# Reading a minibinder's interface with a Fido domain protein

The target is a Fido domain-containing protein from Pseudomonadota. Its binding site spans several helices and neighboring loops, which an 89-residue minibinder faces with its third and fourth helices.

Target sequence: MPNPAKVPLLMTDFISWLNGGKNIHPVELAEEAHYRLITIHPFSDGNGRTARLLMNLILIIEGYPPAIIRPQERLPYITSLETAQLGGSKEKYQKIIYNAANRSLDIYLKAIMGKEPSDIEKSERLMKIGELAKAVNENVSTIRFWTKAGLLEIADITDSNYQLYSKEALERCKKIQQLKKQRLTINEIKDKL

Starting binder: MEEFFERLAKMSEEEQREEIERFREEFPKFTPNEVLDFFLALLLFYAEKGESDDDPFDPFFDEFVEMLQERLRRIAAAQIRRFRKAAEQ

Computed backbone of the complex, before any changes:
Amino acid sequence: MPNPAKVPLLMTDFISWLNGGKNIHPVELAEEAHYRLITIHPFSDGNGRTARLLMNLILIIEGYPPAIIRPQERLPYITSLETAQLGGSKEKYQKIIYNAANRSLDIYLKAIMGKEPSDIEKSERLMKIGELAKAVNENVSTIRFWTKAGLLEIADITDSNYQLYSKEALERCKKIQQLKKQRLTINEIKDKL
Amino acid sequence: MEEFFERLAKMSEEEQREEIERFREEFPKFTPNEVLDFFLALLLFYAEKGESDDDPFDPFFDEFVEMLQERLRRIAAAQIRRFRKAAEQ
Repeated sequence: MPNPAKVPLLMTDFISWLNGGKNIHPVELAEEAHYRLITIHPFSDGNGRTARLLMNLILIIEGYPPAIIRPQERLPYITSLETAQLGGSKEKYQKIIYNAANRSLDIYLKAIMGKEPSDIEKSERLMKIGELAKAVNENVSTIRFWTKAGLLEIADITDSNYQLYSKEALERCKKIQQLKKQRLTINEIKDKL
Repeated sequence: MEEFFERLAKMSEEEQREEIERFREEFPKFTPNEVLDFFLALLLFYAEKGESDDDPFDPFFDEFVEMLQERLRRIAAAQIRRFRKAAEQ
């Protein structure tokens, strides 16, 4: 995070850059604006919300639908931002934003062509840990153990601290169960996933 | 839009409330580009002001952000409705 004393200058430079971005593709401009604002971190709270609002306003002005980060994308989104801010690659972050924008565009195109967008939304619904456990016929404690062991990834955590899992986690549970039948250790299972 | 926030900062609390209510009546009339210009001015003004110690006397930032969020939701909903109507023709 930048020195707080430099934030006003950084914001002035940012707004000047944004106003001069006429030769940048609108999606790229929106992604970069989001990233730059989050990196400047001008406020003690609400930087993510504010940056996403700015990104989506830029998109809508240019005729694109807003990019929506789904619940299952929230943790990868936060992690990818942290990686980029620590000097790592921006590629994962950029892919998440690009995919969110493309997904919204696909929904618009399907609505124009008469396809049902609800099928996409149904497949992306997150499950509570109890729902996942029931779906794969395991105890909740087993799912919690697999998560702590690094075999499963939590997609989100609710305000009430409930762990939420994606459809990918359901498929991953089935693979873990199959590998357990071969009497593999946790480390051996982790290597085969 | 920078002038709006500079004027607001010089007003008494009562004058500020009146000016914000007038702004609230005009804001739905803004074009999307005007909404963007307002948002950038808002961000710059509050970034330059700095945050005072979670002071409840700075509720105007959140109020403006809420107006922006609602405006964005309405613009997006209108886009979706227009796309669906076009598809039915």

All structures and binding changes here are computed predictions, not experimental observations. Each trial makes substitutions in the binder and is compared with the working design, the best so far.

## Trial 1: F39V/L43E/F61Y

Problem: Binder F39 lies against target T50, L53, L54 and L57, while binder L43 and F61 meet target F43. What does F39V/L43E/F61Y do?

Solution: The modelled interaction gets much weaker, and no reliable pose emerges. Shrinking one side chain while adding a charge and a hydroxyl plausibly spoils a greasy patch, though the effects cannot be separated.

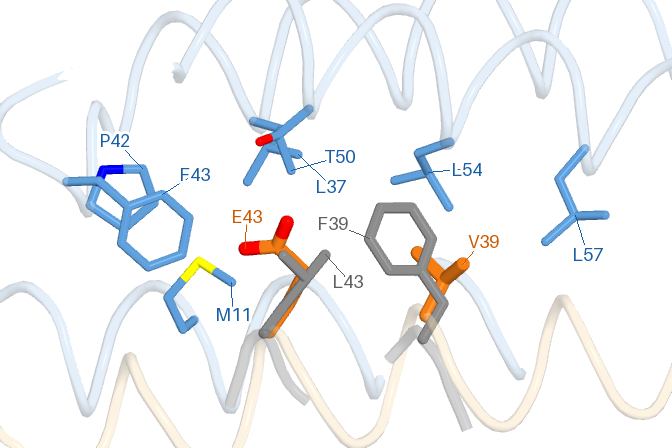
F39V/L43E near target F43, T50 and L54, with the variant laid onto the earlier pose, old side chains gray, new ones orange and target residues blue. Only one of the repeated predictions is pictured each time, with dashes for its possible hydrogen bonds; the text follows the consensus of the predictions, so the two can differ.

## Trial 2: L40I/E48V

Problem: How does L40I/E48V fare on helix 3?

Solution: It is predicted to impair binding. Binder I40 still meets target I15 and L18, and V48 still meets target P8. Nearby, however, binder L43 loses target T50, L44 loses target I15, and E51 loses a hydrogen bond to target S44. Two β-branched residues may sit poorly in this helix.

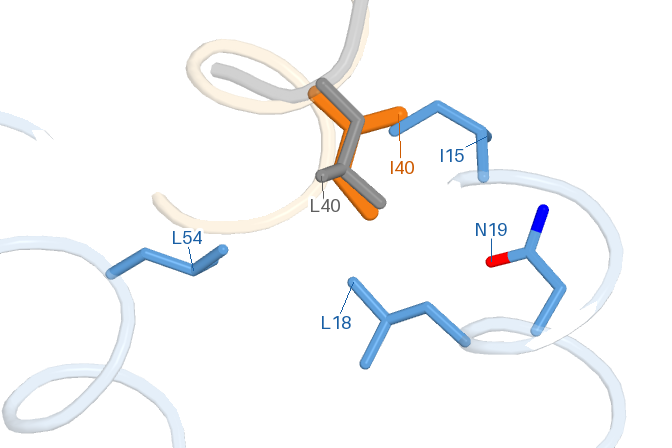
L40I beside target I15 and L18.

## Trial 3: A47L/E48D/L72N

Problem: What follows from A47L/E48D/L72N, spread over both contact helices?

Solution: A large predicted loss follows, with no trustworthy pose. Binder L72 had touched target L53, N56, L57 and I60, a largely nonpolar surface that probably suits asparagine poorly. Leucine at 47 could also crowd target M11, and aspartate at 48 has less reach toward target P8.

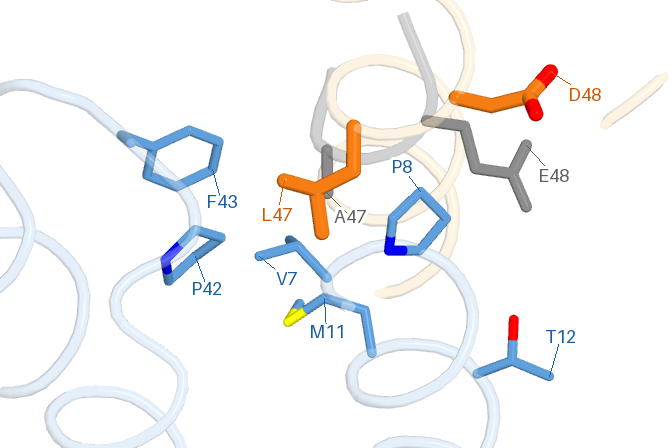
A47L/E48D near target P8 and M11, with the variant laid onto the earlier pose.

## Trial 4: L44R/F83L

Problem: Does L44R/F83L alter the prediction?

Solution: Modelled binding is essentially unchanged, so the starting binder remains the working design. Binder R44 keeps target I15 but gives up M11, and L83 meets target Y108 and I112 as phenylalanine did. Arginine's long aliphatic stem may partly stand in for leucine.

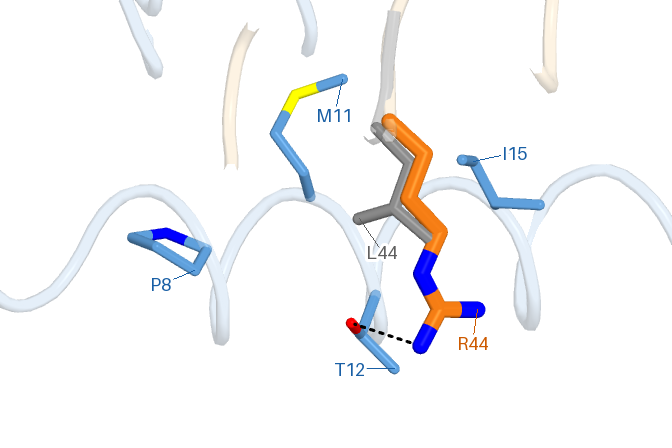
L44R beside target M11 and I15.

## Trial 5: Q69E/A87L

Problem: Binder Q69 touches target L53, and binder A87 touches target I112. How does Q69E/A87L compare?

Solution: It comes out ahead in the prediction and becomes the working design. E69 keeps L53 and adds a salt bridge to target R49, while L87 offers I112 a larger nonpolar surface. Either could help, even as binder E51 loses contacts with target S44.

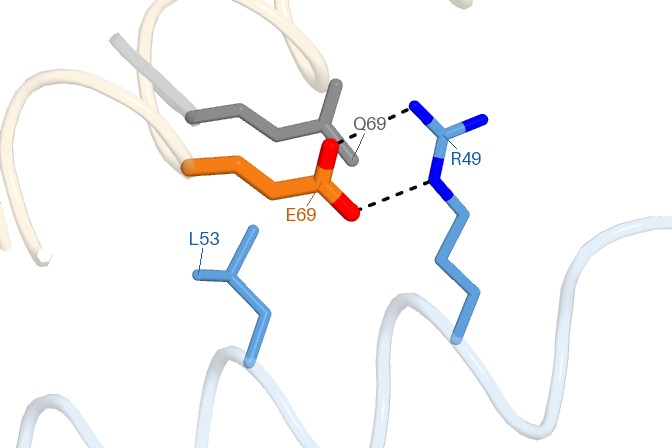
Q69E beside target R49 and L53.

## Trial 6: P32E/E51Q

Problem: What happens with P32E/E51Q, in helix 3 and the loop after it?

Solution: The prediction stays level, and neither substitution is kept. Binder E32 rests against target I61, which proline only grazed. Binder Q51 trades a hydrogen bond to target A5's backbone for contact with target F43. Binder F39 and Q79 lose contacts, so the changes may cancel.

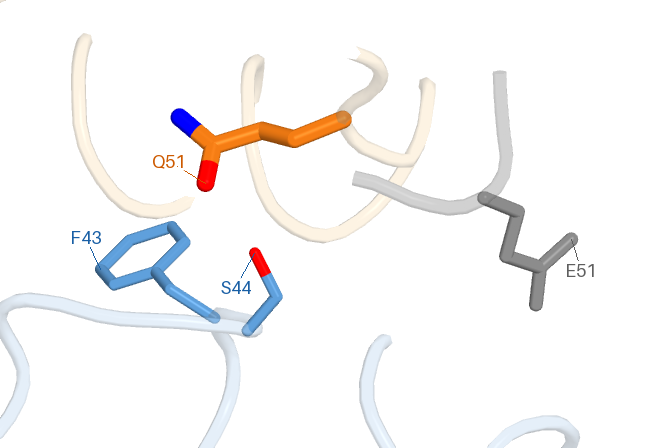
E51Q near target F43 and S44, with the old binder laid onto the new pose.

## Trial 7: L8M/F39L/G50Q

Problem: How does the interface respond to L8M/F39L/G50Q?

Solution: The modelled interaction gets stronger, and all three substitutions are carried forward. Binder L39 retains target L53, L54 and L57 but releases T50. Binder Q50 reaches target F43, where glycine had no lasting contact. Binder Y46 also gains F43, and D62 pairs with target R49. Position 8, in helix 1, stays off the interface. Fuller coverage of F43 may explain the gain.

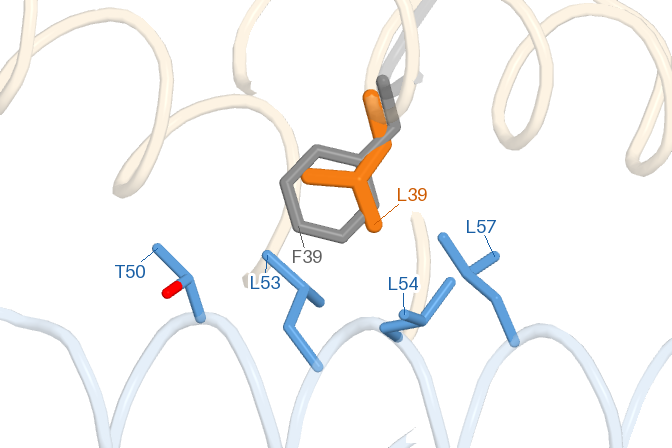
F39L among target T50, L53, L54 and L57.

## Trial 8: L44M/I75L/F83H

Problem: What is the effect of L44M/I75L/F83H?

Solution: The set is computed to be favorable and joins the working design. Flexible M44 adds target P8 to M11 and I15. Binder H83 keeps target Y108 and I112 and hydrogen-bonds to Y108, while binder Q79 loses its bond to that tyrosine. L75 only brushes target L57 and I60, whereas isoleucine rested against I60. Binder R84 gains a hydrogen bond to target A111's backbone. No substitution can take sole credit.

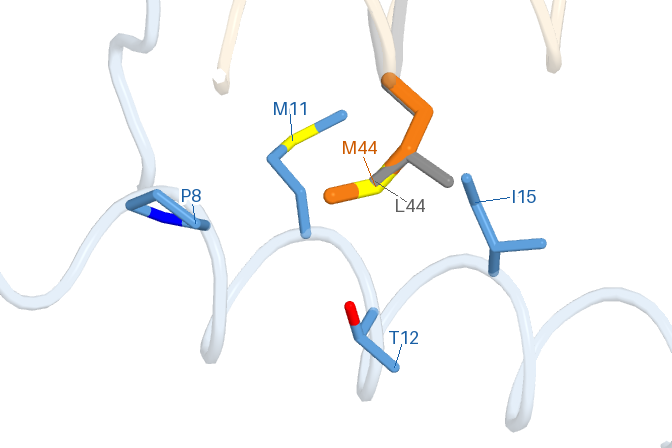
L44M beside target P8, M11 and I15.

## Trial 9: R17K/V35A/D62R

Problem: Binder D62 pairs with target R49. What does R17K/V35A/D62R bring?

Solution: It brings no clear predicted change and is set aside. The salt bridge disappears, binder A35 loosens its contact with target L57, and position 17 remains off the interface. New contacts from binder P32, N33 and L39 may compensate. This bridge appears dispensable, perhaps because binder E69 also pairs with R49.

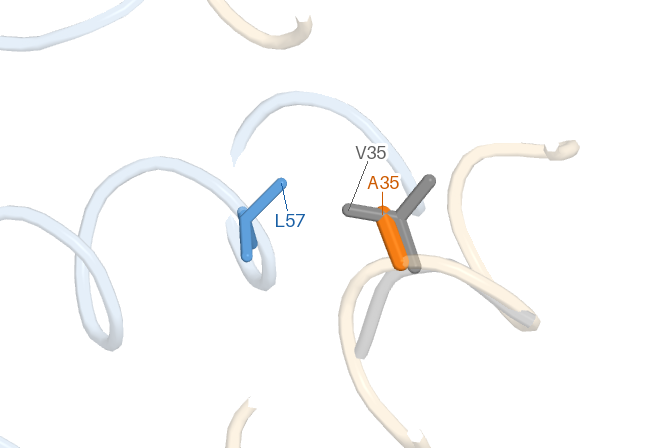
V35A beside target L57, with the old binder laid onto the new pose.

## Trial 10: Q50W/F61I/E69Y

Problem: Where does Q50W/F61I/E69Y leave the design?

Solution: It comes out far behind in the prediction. Binder W50 exchanges a hydrogen bond to target P42's backbone for contact with target P4 and S44. I61 loses phenylalanine's contacts with target F43 and T50. Y69 bonds to target R49's backbone but forfeits the salt bridge. The new contacts apparently cannot replace the old.

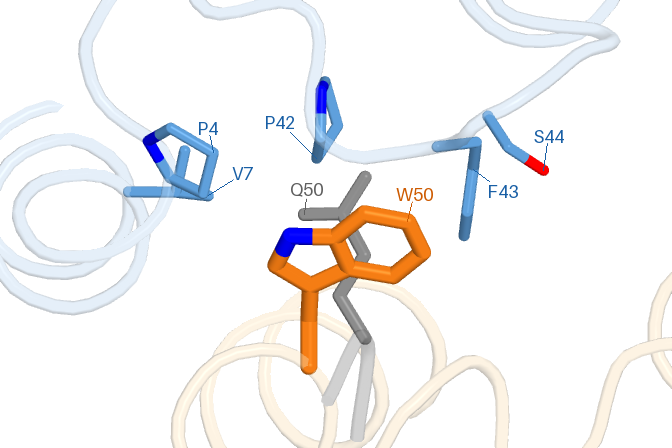
Q50W near target P4, P42 and S44.

## Trial 11: Q50E/F61L/L75R

Problem: And what of Q50E/F61L/L75R?

Solution: Predicted binding is greatly impaired, and the pose is uncertain. Glutamate at 50 lacks glutamine's hydrogen-bond donor, which may matter beside target P42's backbone. Leucine at 61 removes the ring that met target F43, and arginine at 75 brings charge near target L57 and I60. Any could contribute.

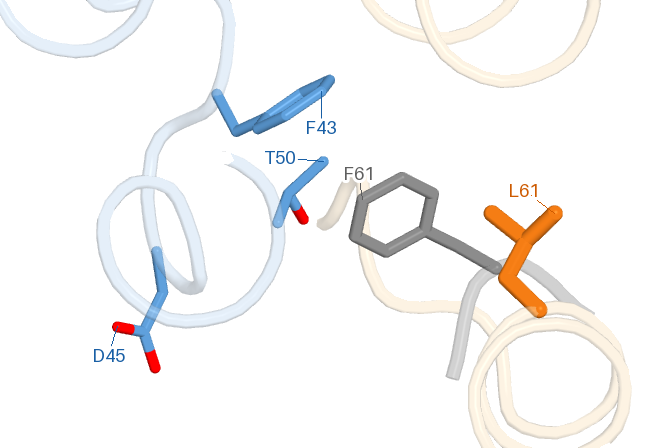
F61L near target F43, D45 and T50.

## Trial 12: L43Y/A47G/Q79K

Problem: Binder L43 now meets target L37, F43 and T50. How does L43Y/A47G/Q79K fare?

Solution: It is computed to be strongly unfavorable, without a dependable pose. As with glutamate earlier, tyrosine at 43 may fit a leucine-shaped nonpolar space poorly. Glycine at 47 could also loosen helix 3, and lysine at 79 changes a neighbor of target Y108.

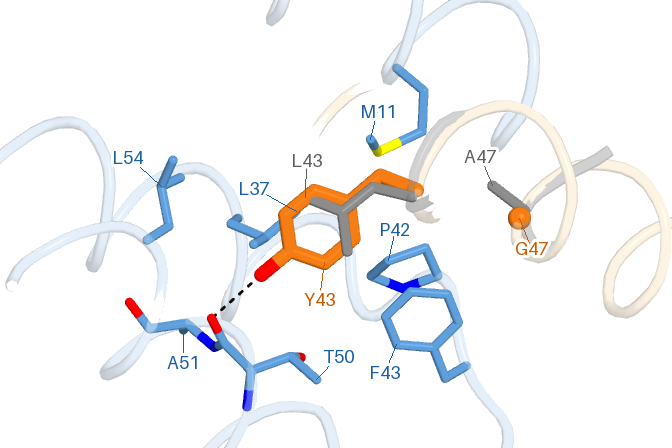
L43Y/A47G near target M11, L37, F43 and T50.

## Trial 13: L39I/F57Y/R84S

Problem: What results from L39I/F57Y/R84S?

Solution: The result is a predicted loss. Binder I39 keeps target L53 and L54, but Y57 loses a faint contact with target F43. Short S84 drops arginine's hydrogen bond to target A111's backbone and only skims target I112. Lost reach is a plausible cause, as is β-branching at 39, which valine shared.

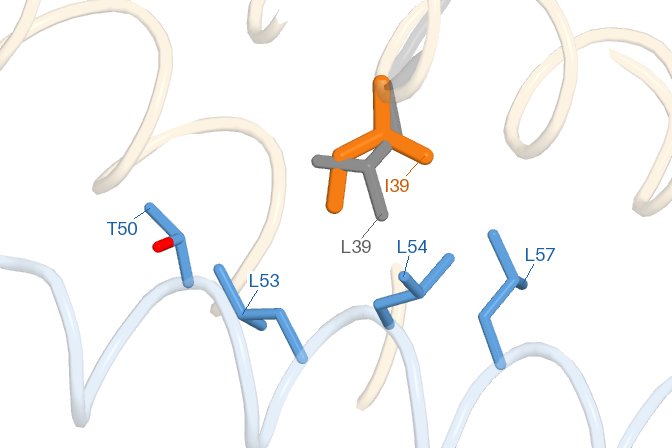
L39I beside target L53, L54 and L57.

## Trial 14: F30Y/I80L

Problem: Does F30Y/I80L shift the balance?

Solution: The modelled interaction holds steady, and the working design stays. Binder loop position 30 has no persistent target contact either way. L80 meets target Y108 as isoleucine did, suggesting that either shape serves.

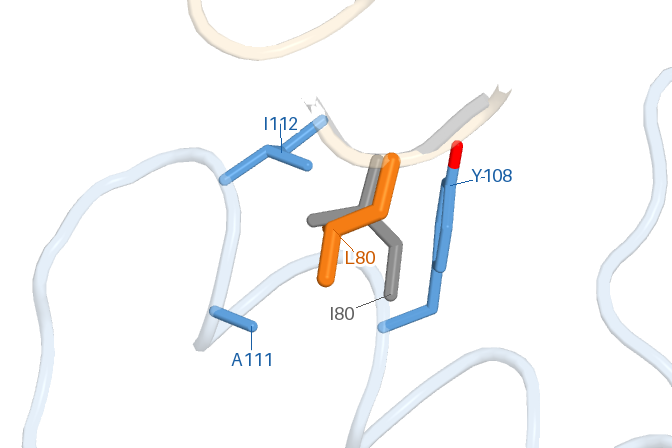
I80L near target Y108, A111 and I112.

## Trial 15: N33M/L36Q/I80V

Problem: How does N33M/L36Q/I80V compare?

Solution: It roughly ties in the prediction and is not adopted. Binder M33 grazes target I61 as asparagine did, Q36 keeps I61 while swapping target L57 for L54, and V80 retains target Y108. Binder L39 picks up L57, which may explain why a polar residue at 36 is tolerated.

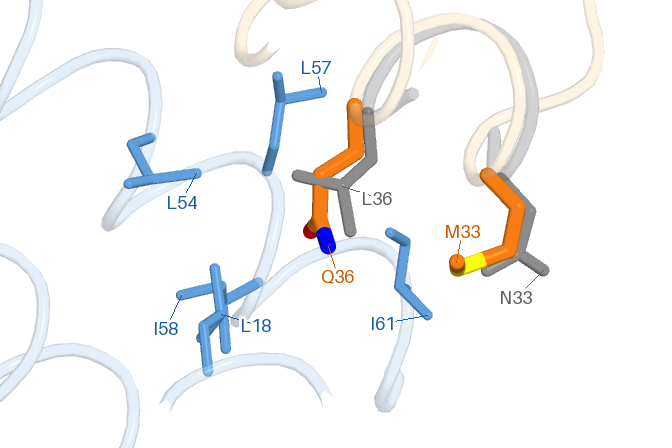
L36Q and N33M near target L54, L57 and I61.

## Trial 16: L40G/F61R/V65Q

Problem: What does L40G/F61R/V65Q do across the two helices?

Solution: The modelled interaction gets far weaker. Binder G40 loses target L18 and scarcely reaches I15. R61 keeps target F43, loses T50 and bonds to target D45's backbone. Q65 trades contact with target R49 for a hydrogen bond to T50. The added polar bonds seemingly fail to repay the lost nonpolar packing.

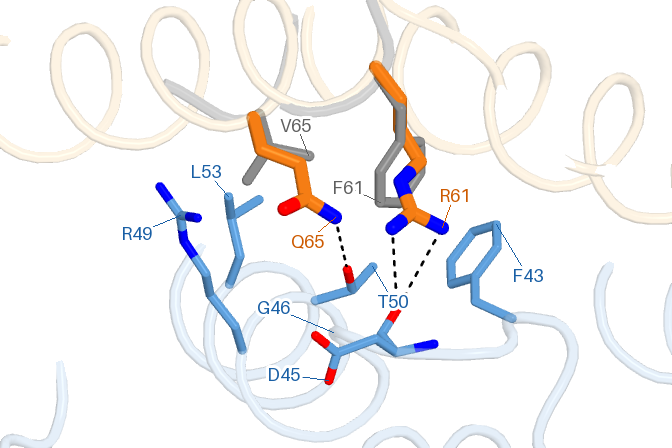
F61R/V65Q near target F43, D45, R49 and T50.

## The final design

The best design comes from trial 8 and carries L8M/F39L/L44M/G50Q/Q69E/I75L/F83H/A87L. It is far ahead of the start in predicted binding, with a confidently modelled interface.

Final binder: MEEFFERMAKMSEEEQREEIERFREEFPKFTPNEVLDFLLALLMFYAEKQESDDDPFDPFFDEFVEMLEERLRRLAAAQIRRHRKALEQ

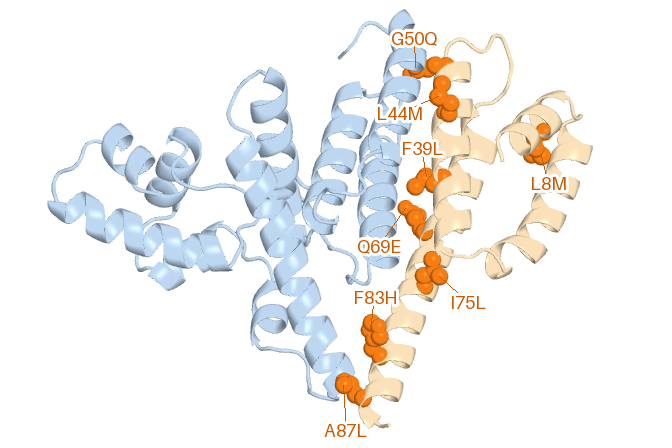
The final complex, with the target pale blue, the binder pale orange and side chains that differ from the start as orange spheres.

## What this target wants

The predictions favor a nonpolar center: binder L39 and L72 against the target's L53 helix, L40 against target I15 and L18, M44 over target M11, and L43 and F61 at target F43. Around it, they favor polar partners with enough reach: Q50 for target P42's backbone, E69 for R49, H83 for Y108 and R84 for A111's backbone, with L87 covering I112. Position 80 accepts several aliphatic side chains, and 36 and 62 also appear forgiving.

The predictions discourage replacing L43, A47 or F61, putting a β-branched residue at 39, shrinking L40 to glycine, or making L72 polar. Each warning rests on combined substitutions, so it marks a likely risk, not an isolated cause.